A lysine on a helix of the target, a bacterial DUF1330 domain-containing protein, reached toward both chains of the starting antibody Fv, offering a positive charge at its tip and a hydrocarbon stem for packing. All structures and binding outcomes described here were computed predictions, not measured results.

Target: MSDPTMYLIVNSTMIPGKMEQMQNYASQVTPLLLKGGGEMIARYGVVEQMNGEGGPKAIAVMKFPSGQAIKEALSTDEFKALSVLRDEAFSRVDQMICSAL

Starting design: VH: EVQLVESGGGLVQPGGSLRLSCAASGFTFRIYAMTWVRQAPGKGLEWVSVINFLGSTKYADSVKGRFTISRHNSKNTLFLQMNSLRAEDTAVYYCARTGDYESLGVWGQGTTVTVSS VL: DIQMTQSPSSLSASVGDRVTITCRASQSVRFFLNWYQQKPGKAPKLLIFAASNLHTGAPSRFSGSGSGTDFTLTISSLQPEDFATYYCQQTFSDPPYTFGQGTKLEIK

Structure prediction before any mutation:
Amino acid sequence: MSDPTMYLIVNSTMIPGKMEQMQNYASQVTPLLLKGGGEMIARYGVVEQMNGEGGPKAIAVMKFPSGQAIKEALSTDEFKALSVLRDEAFSRVDQMICSAL
Amino acid sequence: EVQLVESGGGLVQPGGSLRLSCAASGFTFRIYAMTWVRQAPGKGLEWVSVINFLGSTKYADSVKGRFTISRHNSKNTLFLQMNSLRAEDTAVYYCARTGDYESLGVWGQGTTVTVSS
Amino acid sequence: DIQMTQSPSSLSASVGDRVTITCRASQSVRFFLNWYQQKPGKAPKLLIFAASNLHTGAPSRFSGSGSGTDFTLTISSLQPEDFATYYCQQTFSDPPYTFGQGTKLEIK
Repeated sequence: MSDPTMYLIVNSTMIPGKMEQMQNYASQVTPLLLKGGGEMIARYGVVEQMNGEGGPKAIAVMKFPSGQAIKEALSTDEFKALSVLRDEAFSRVDQMICSAL
Repeated sequence: EVQLVESGGGLVQPGGSLRLSCAASGFTFRIYAMTWVRQAPGKGLEWVSVINFLGSTKYADSVKGRFTISRHNSKNTLFLQMNSLRAEDTAVYYCARTGDYESLGVWGQGTTVTVSS
Repeated sequence: DIQMTQSPSSLSASVGDRVTITCRASQSVRFFLNWYQQKPGKAPKLLIFAASNLHTGAPSRFSGSGSGTDFTLTISSLQPEDFATYYCQQTFSDPPYTFGQGTKLEIK
């Protein structure tokens, strides 16, 4: 029996003026997660927050073969080292393991 | 406006050394991985070495132990120290900025190294 | 190391022709495959990254396809400025990120 498919959902808010840093971080982290078994499903930019407060400015959805694969990908030394670049680019990043409903 | 300019090439005898430099401008150098690629006369492209934003390095087997890639982030400069040069190291050497999927989207114009006795 | 083999080694074609160049990897590189154009005496230019994504500033007549081991670069309508040598490069494995041997395209 294979483990169920799971999704890594990333909500993020870029620091104003840090577009180069954000693009550079995305260029390094995305291939790393793909090589860890991820498949990019969707990327969205938030155009307008219709209600509530403090929502993300960007949303990314990646499919993985399992929740364990997500945990392993986020635990590598390479992924952890990128946190320095992430913190220069984003004021907030939320990473969530999700199942399809 | 993004530019890479190589320098330091020249004629050297086998067993000699050269240090190549690559001056970067128009981008935040310290956050990018940087790559050296070479091309022997009439031949194809050969990947040589990469240095990541933290200074970690990797090399092609053909140059391991003889070449050292390094960077000086405050001077926006990439280096390739080439020791124990051989005739097969004769090539144009390009520096390149490493981007999406390790693609090389920005290249310098190259500097020529000739190893000849 | 993953070996990259391009076909053909050279070809001649006329302006307006549809041209295809292939690249084969010795083992799967999934979609981690880039294409470059190099004109004589010039540095290479990136055309396509990740198998099928057109690089900013590359002409829209260029397209890439394939995954795994077999990849194709297509020029939909050959222009005189497309005379060049084309290289594929895999970036799936740990370095070295190997290049194909090149395909020389000559305009008749």

H: and L: mark the binder's heavy and light chains, each numbered sequentially, and target residues have no prefix. The lysine, K35, lay beside nonpolar P31 and L34. Elsewhere the site offered a polar stretch from E20 to Q28, and a hydrophobic patch of A81, L82 and L85 near acidic E88. The starting sequence served as the initial working design.

The first variant combined H:R30W, H:F53Y and H:Y101E, and the calculation strongly disfavored it. H:R30 had formed a salt bridge with E88, H:F53 had covered L82 and L85, and H:Y101 had rested against P31 and L34. No reliable pose emerged, but removing a charge pair and placing a carboxylate beside nonpolar residues were both plausible costs.

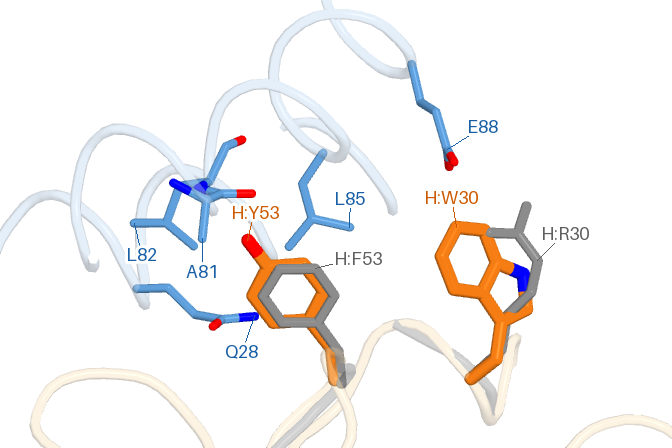
H:F53Y and H:R30W overlaid on the earlier pose near L82, L85 and E88, with old side chains gray, new ones orange and target residues blue. The close-ups each come from a single predicted structure, whose polar contacts are dashed; some don't hold up in repeat predictions, and the text doesn't count them.

L:F32L, L:S93T and L:Y97L were together heavily disfavored. In CDR-L1, L:F32 had spanned P31, L34 and K35, whereas the two CDR-L3 residues only grazed K35. Losing that broad ring seemed the likeliest cause, although the new contacts could not be established.

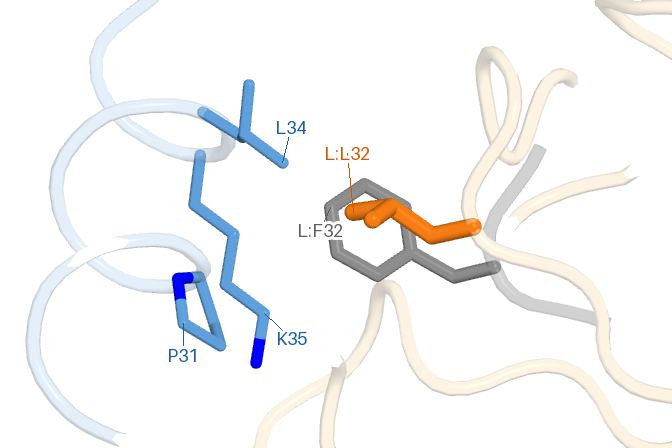
L:F32L beside P31, L34 and K35.

The calculation weighed strongly against H:R30L, H:Y101Q and L:F92L. This variant, whose placement was uncertain, removed the charged partner of E88 and the rings lying against P31, L34 and K35. Leucine could in principle keep the backbone hydrogen bond from L:F92 to K35, but offered no flat face for the lysine's stem.

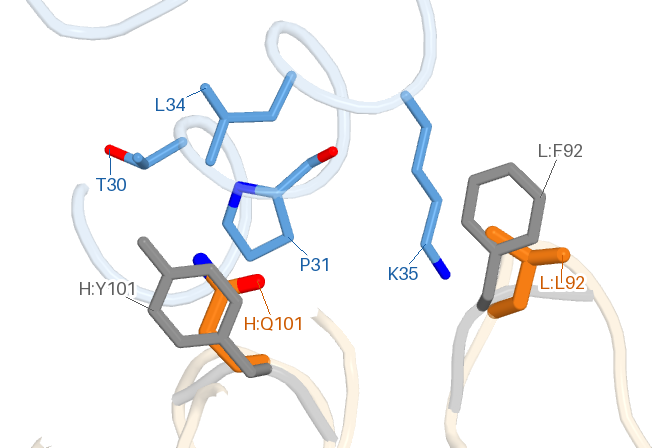
H:Y101Q and L:F92L on the earlier pose, with P31, L34 and K35.

Pairing H:E102L with L:R30F was sharply disfavored. H:E102 in CDR-H3 had formed a salt bridge with K35, and L:R30 in CDR-L1 had hydrogen-bonded to the L34 backbone. Neither hydrophobic replacement could supply those polar interactions, and no dependable complex was predicted.

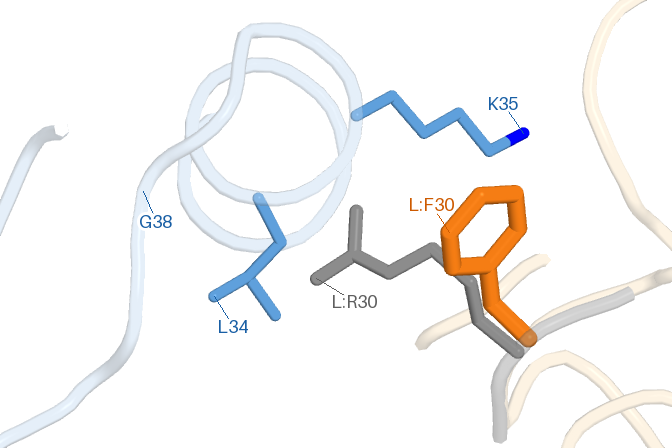
L:R30F overlaid near L34, K35 and G38.

L:R30G alone was strongly disfavored by the calculation. Glycine had no side chain to reach the L34 backbone, and the pose became uncertain. This single mutation suggested that the arginine mattered, through its hydrogen bond or because glycine loosened the loop.

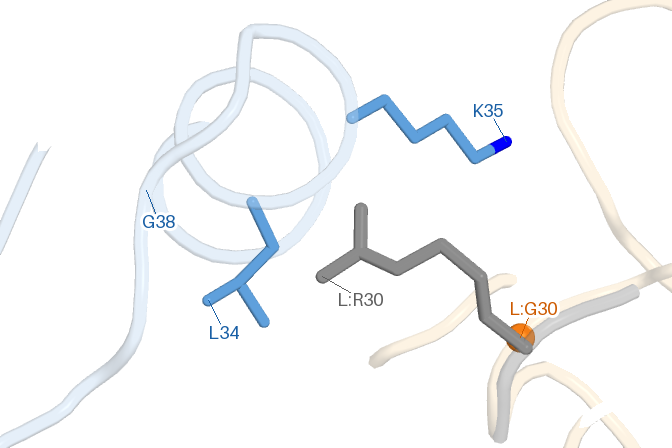
L:R30G on the earlier pose, beside L34, K35 and G38.

A variant carrying H:F53Y, H:E102D and L:F31V was disfavored by a wide margin. It added a hydroxyl near L82 and L85, shortened the acid that reached K35, and shrank a side chain lying against L34. Without a trustworthy pose, none of these could be singled out.

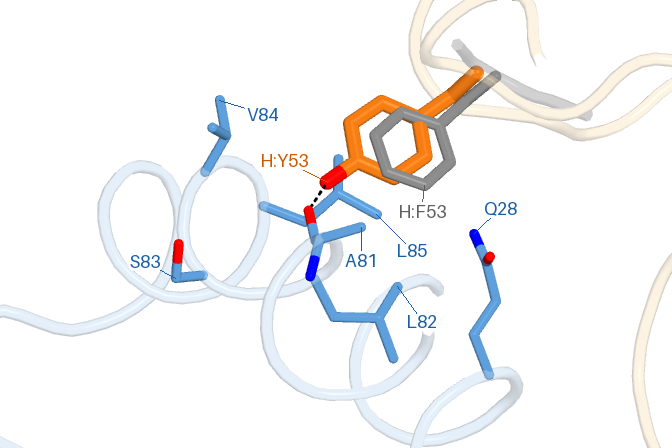
H:F53Y with Q28, A81, L82 and L85.

Next came H:F27H, H:Y101T and L:F32Y, which the calculation strongly disfavored. H:F27 had only brushed E20, but the other two rings had shared the P31 and L34 surface. Threonine probably covered less of it, and tyrosine brought a hydroxyl that would need a partner, though no firm geometry supported either explanation.

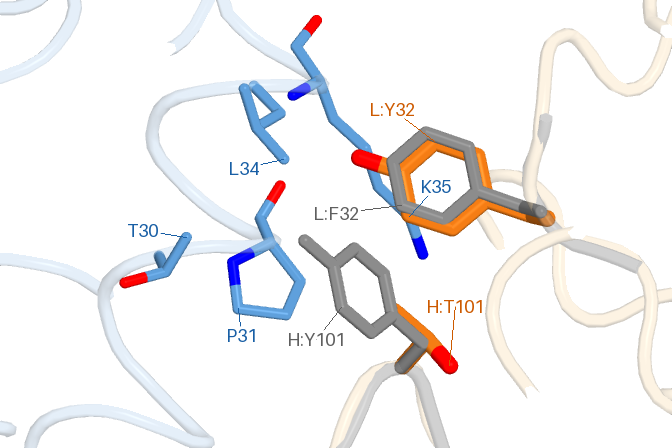
L:F32Y and H:Y101T overlaid around P31, L34 and K35.

H:R30H, H:F53L and H:E102Q were heavily disfavored as a set. Mostly neutral histidine and neutral glutamine replaced the charged partners of E88 and K35, while leucine offered L82 and L85 less surface. The binding mode was unresolved, and any of these losses might have contributed.

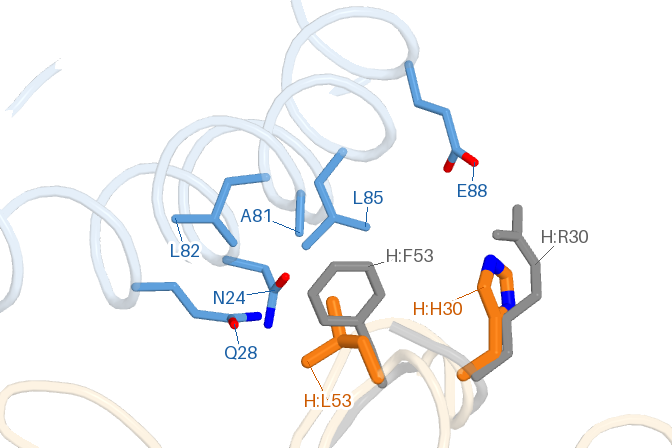
H:F53L and H:R30H on the earlier pose, near L82, L85 and E88.

H:T28L with H:R30N and L:F32I was sharply disfavored by the calculation. In CDR-H1, H:T28 had hydrogen-bonded to E20 through both backbone and side chain. The variant gave up that hydroxyl, the charge facing E88 and the ring over P31, and could not be placed reliably.

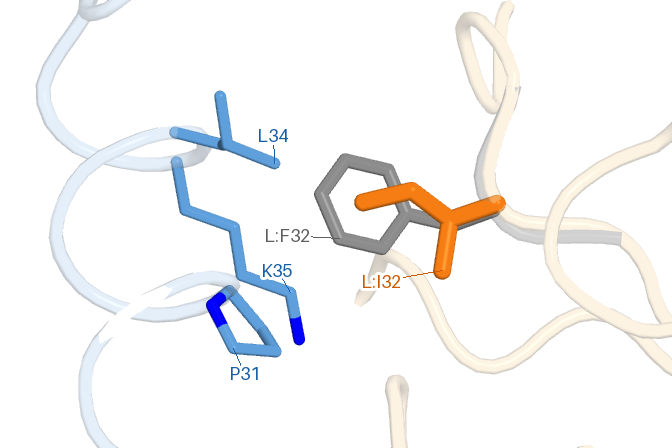
L:F32I overlaid beside P31, L34 and K35.

Combining L:R30F and L:T91W was strongly disfavored. The arginine that bonded to L34 was again missing. L:T91 had bonded to K35 through its backbone, which a bulky tryptophan might have displaced, but the pose was too uncertain to tell.

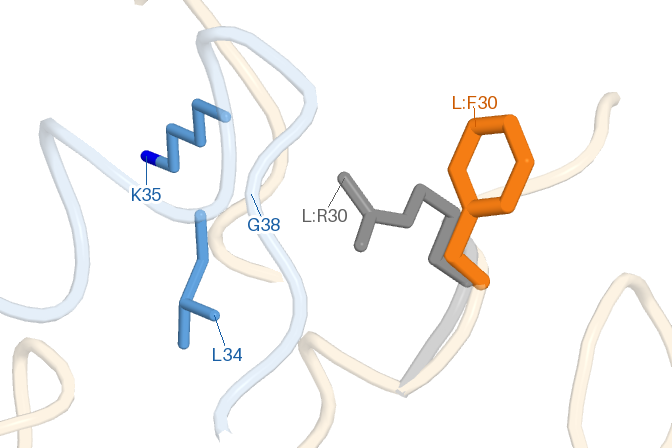
L:R30F on the earlier pose, with L34, K35 and G38.

On its own, H:T28N was disfavored by a large margin. Asparagine can also form hydrogen bonds, yet no convincing complex emerged. Polarity alone apparently did not suffice opposite E20, where threonine's short reach and branched shape may have mattered.

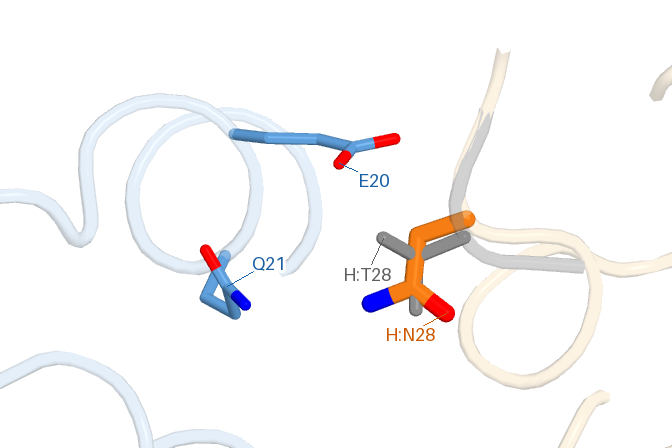
H:T28N overlaid next to E20 and Q21.

H:F53D, H:D100Y and L:T91W made a heavily disfavored variant. It put a charge where phenylalanine had met L82 and L85, a large ring where aspartate had fitted against S27, and extra bulk near K35. Charge burial or crowding could have explained the result, though the new arrangement remained unknown.

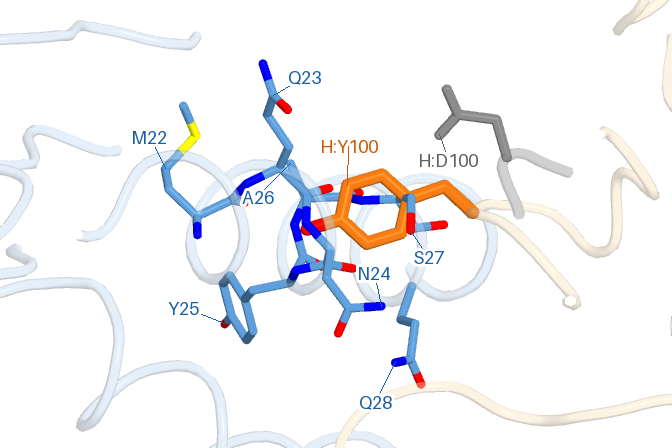
H:D100Y on the earlier pose, near N24, S27 and Q28.

H:A33V was favored by the calculation and entered the working design. This CDR-H1 alanine had made no steady target contact, and valine only grazed Q28. Meanwhile H:I31 lost its backbone hydrogen bond to N24, and H:D100 its packing against S27. The contacts did not explain the gain, though valine may have supported the loop better.

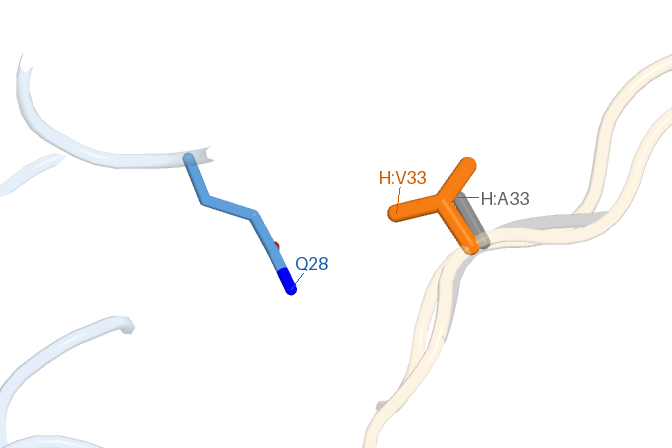
H:A33V beside Q28.

Against that working design, H:I31V with L:F92L was strongly disfavored. H:I31 had nestled against Q21, N24 and L85 while its backbone bonded to Q28, and L:F92 had held K35. Trimming both side chains probably loosened the packing, but no reliable pose showed which mattered.

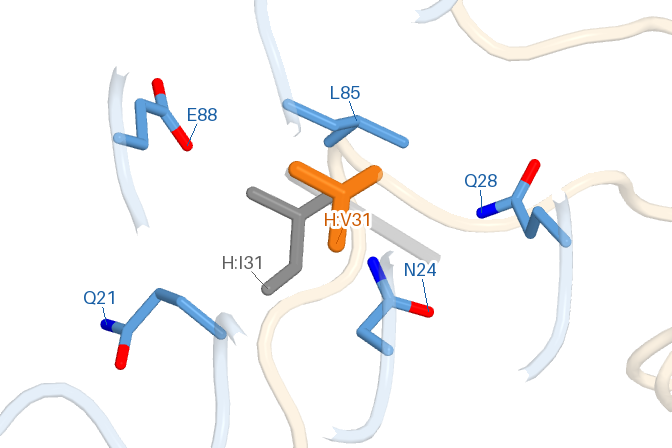
H:I31V among Q21, N24, Q28 and L85.

H:N52L with L:F31M was favored by the calculation, and both were carried forward. L:F31 no longer lay steadily against L34 in the working design, and neither position made a consistent target contact before or after mutation. Direct contacts therefore offered no explanation, and neither mutation could be credited alone.

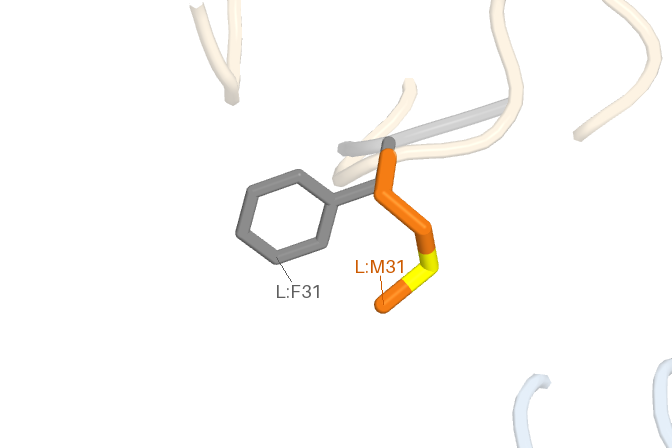
L:F31M, with no target residue close enough to draw.

H:L52N, H:F53W and H:D100G were favored together and became the working design, restoring the original H:N52. In CDR-H2, tryptophan kept the packing against L82 and L85, extended it to Q28 and A81, and hydrogen-bonded to the A81 backbone. Its larger ring carries an NH donor that phenylalanine lacks. H:G100 lightly touched S27 and Q28, where aspartate had brushed S27.

Elsewhere, H:I31 switched its backbone bond from Q28 to N24 and H:Y101 regained packing against P31, while H:E102 lost its P31 contact and its salt bridge to K35. Tryptophan was a plausible source of the gain, but was never tested alone.

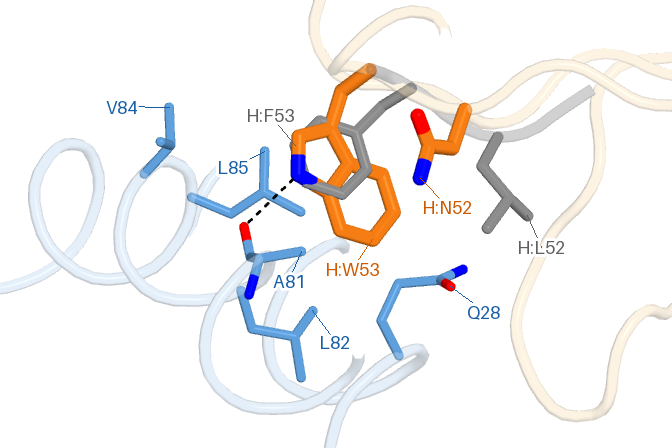
H:F53W and H:L52N with Q28, A81, L82 and L85.

This variant was the best overall, strongly favored over the start, and had a confidently predicted interface. It carried H:A33V, H:F53W, H:D100G and L:F31M.

Final design: VH: EVQLVESGGGLVQPGGSLRLSCAASGFTFRIYVMTWVRQAPGKGLEWVSVINWLGSTKYADSVKGRFTISRHNSKNTLFLQMNSLRAEDTAVYYCARTGGYESLGVWGQGTTVTVSS VL: DIQMTQSPSSLSASVGDRVTITCRASQSVRMFLNWYQQKPGKAPKLLIFAASNLHTGAPSRFSGSGSGTDFTLTISSLQPEDFATYYCQQTFSDPPYTFGQGTKLEIK

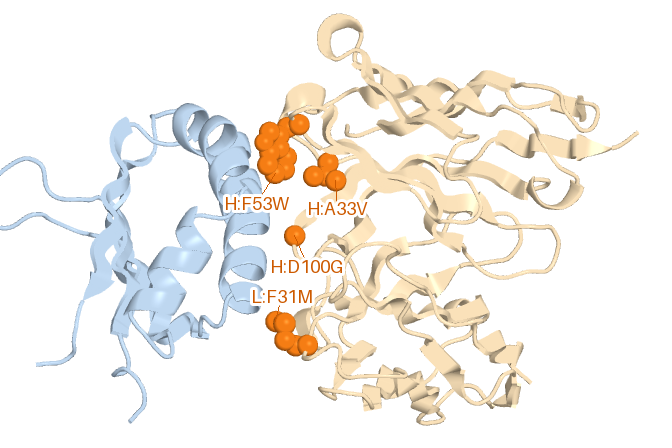
The final complex, with the target pale blue, the binder pale orange and side chains differing from the start as orange spheres.

The predictions favored a binder that matched each part of this helical surface. The acidic residues took hydroxyls from H:T28 and H:Y32 at E20, and a positive charge from H:R30 at E88. Branched, nonpolar H:I31 bridged Q21, N24 and L85, while the large ring of H:W53 covered the hydrophobic patch, joined by H:L54 at A81. Around P31, L34 and K35, the favored arrangement used aromatic H:Y101 and L:F32, a long hydrogen-bond donor at L:R30, and backbone bonds from L:T91 and L:F92. A salt bridge to K35 was dispensable in the final context.

The clearest mutations to avoid were H:T28N and L:R30G, each disfavored alone. Less directly, the combinations argued against removing the charge opposite E88, shrinking the rings around P31 and K35, or placing acids against either nonpolar patch.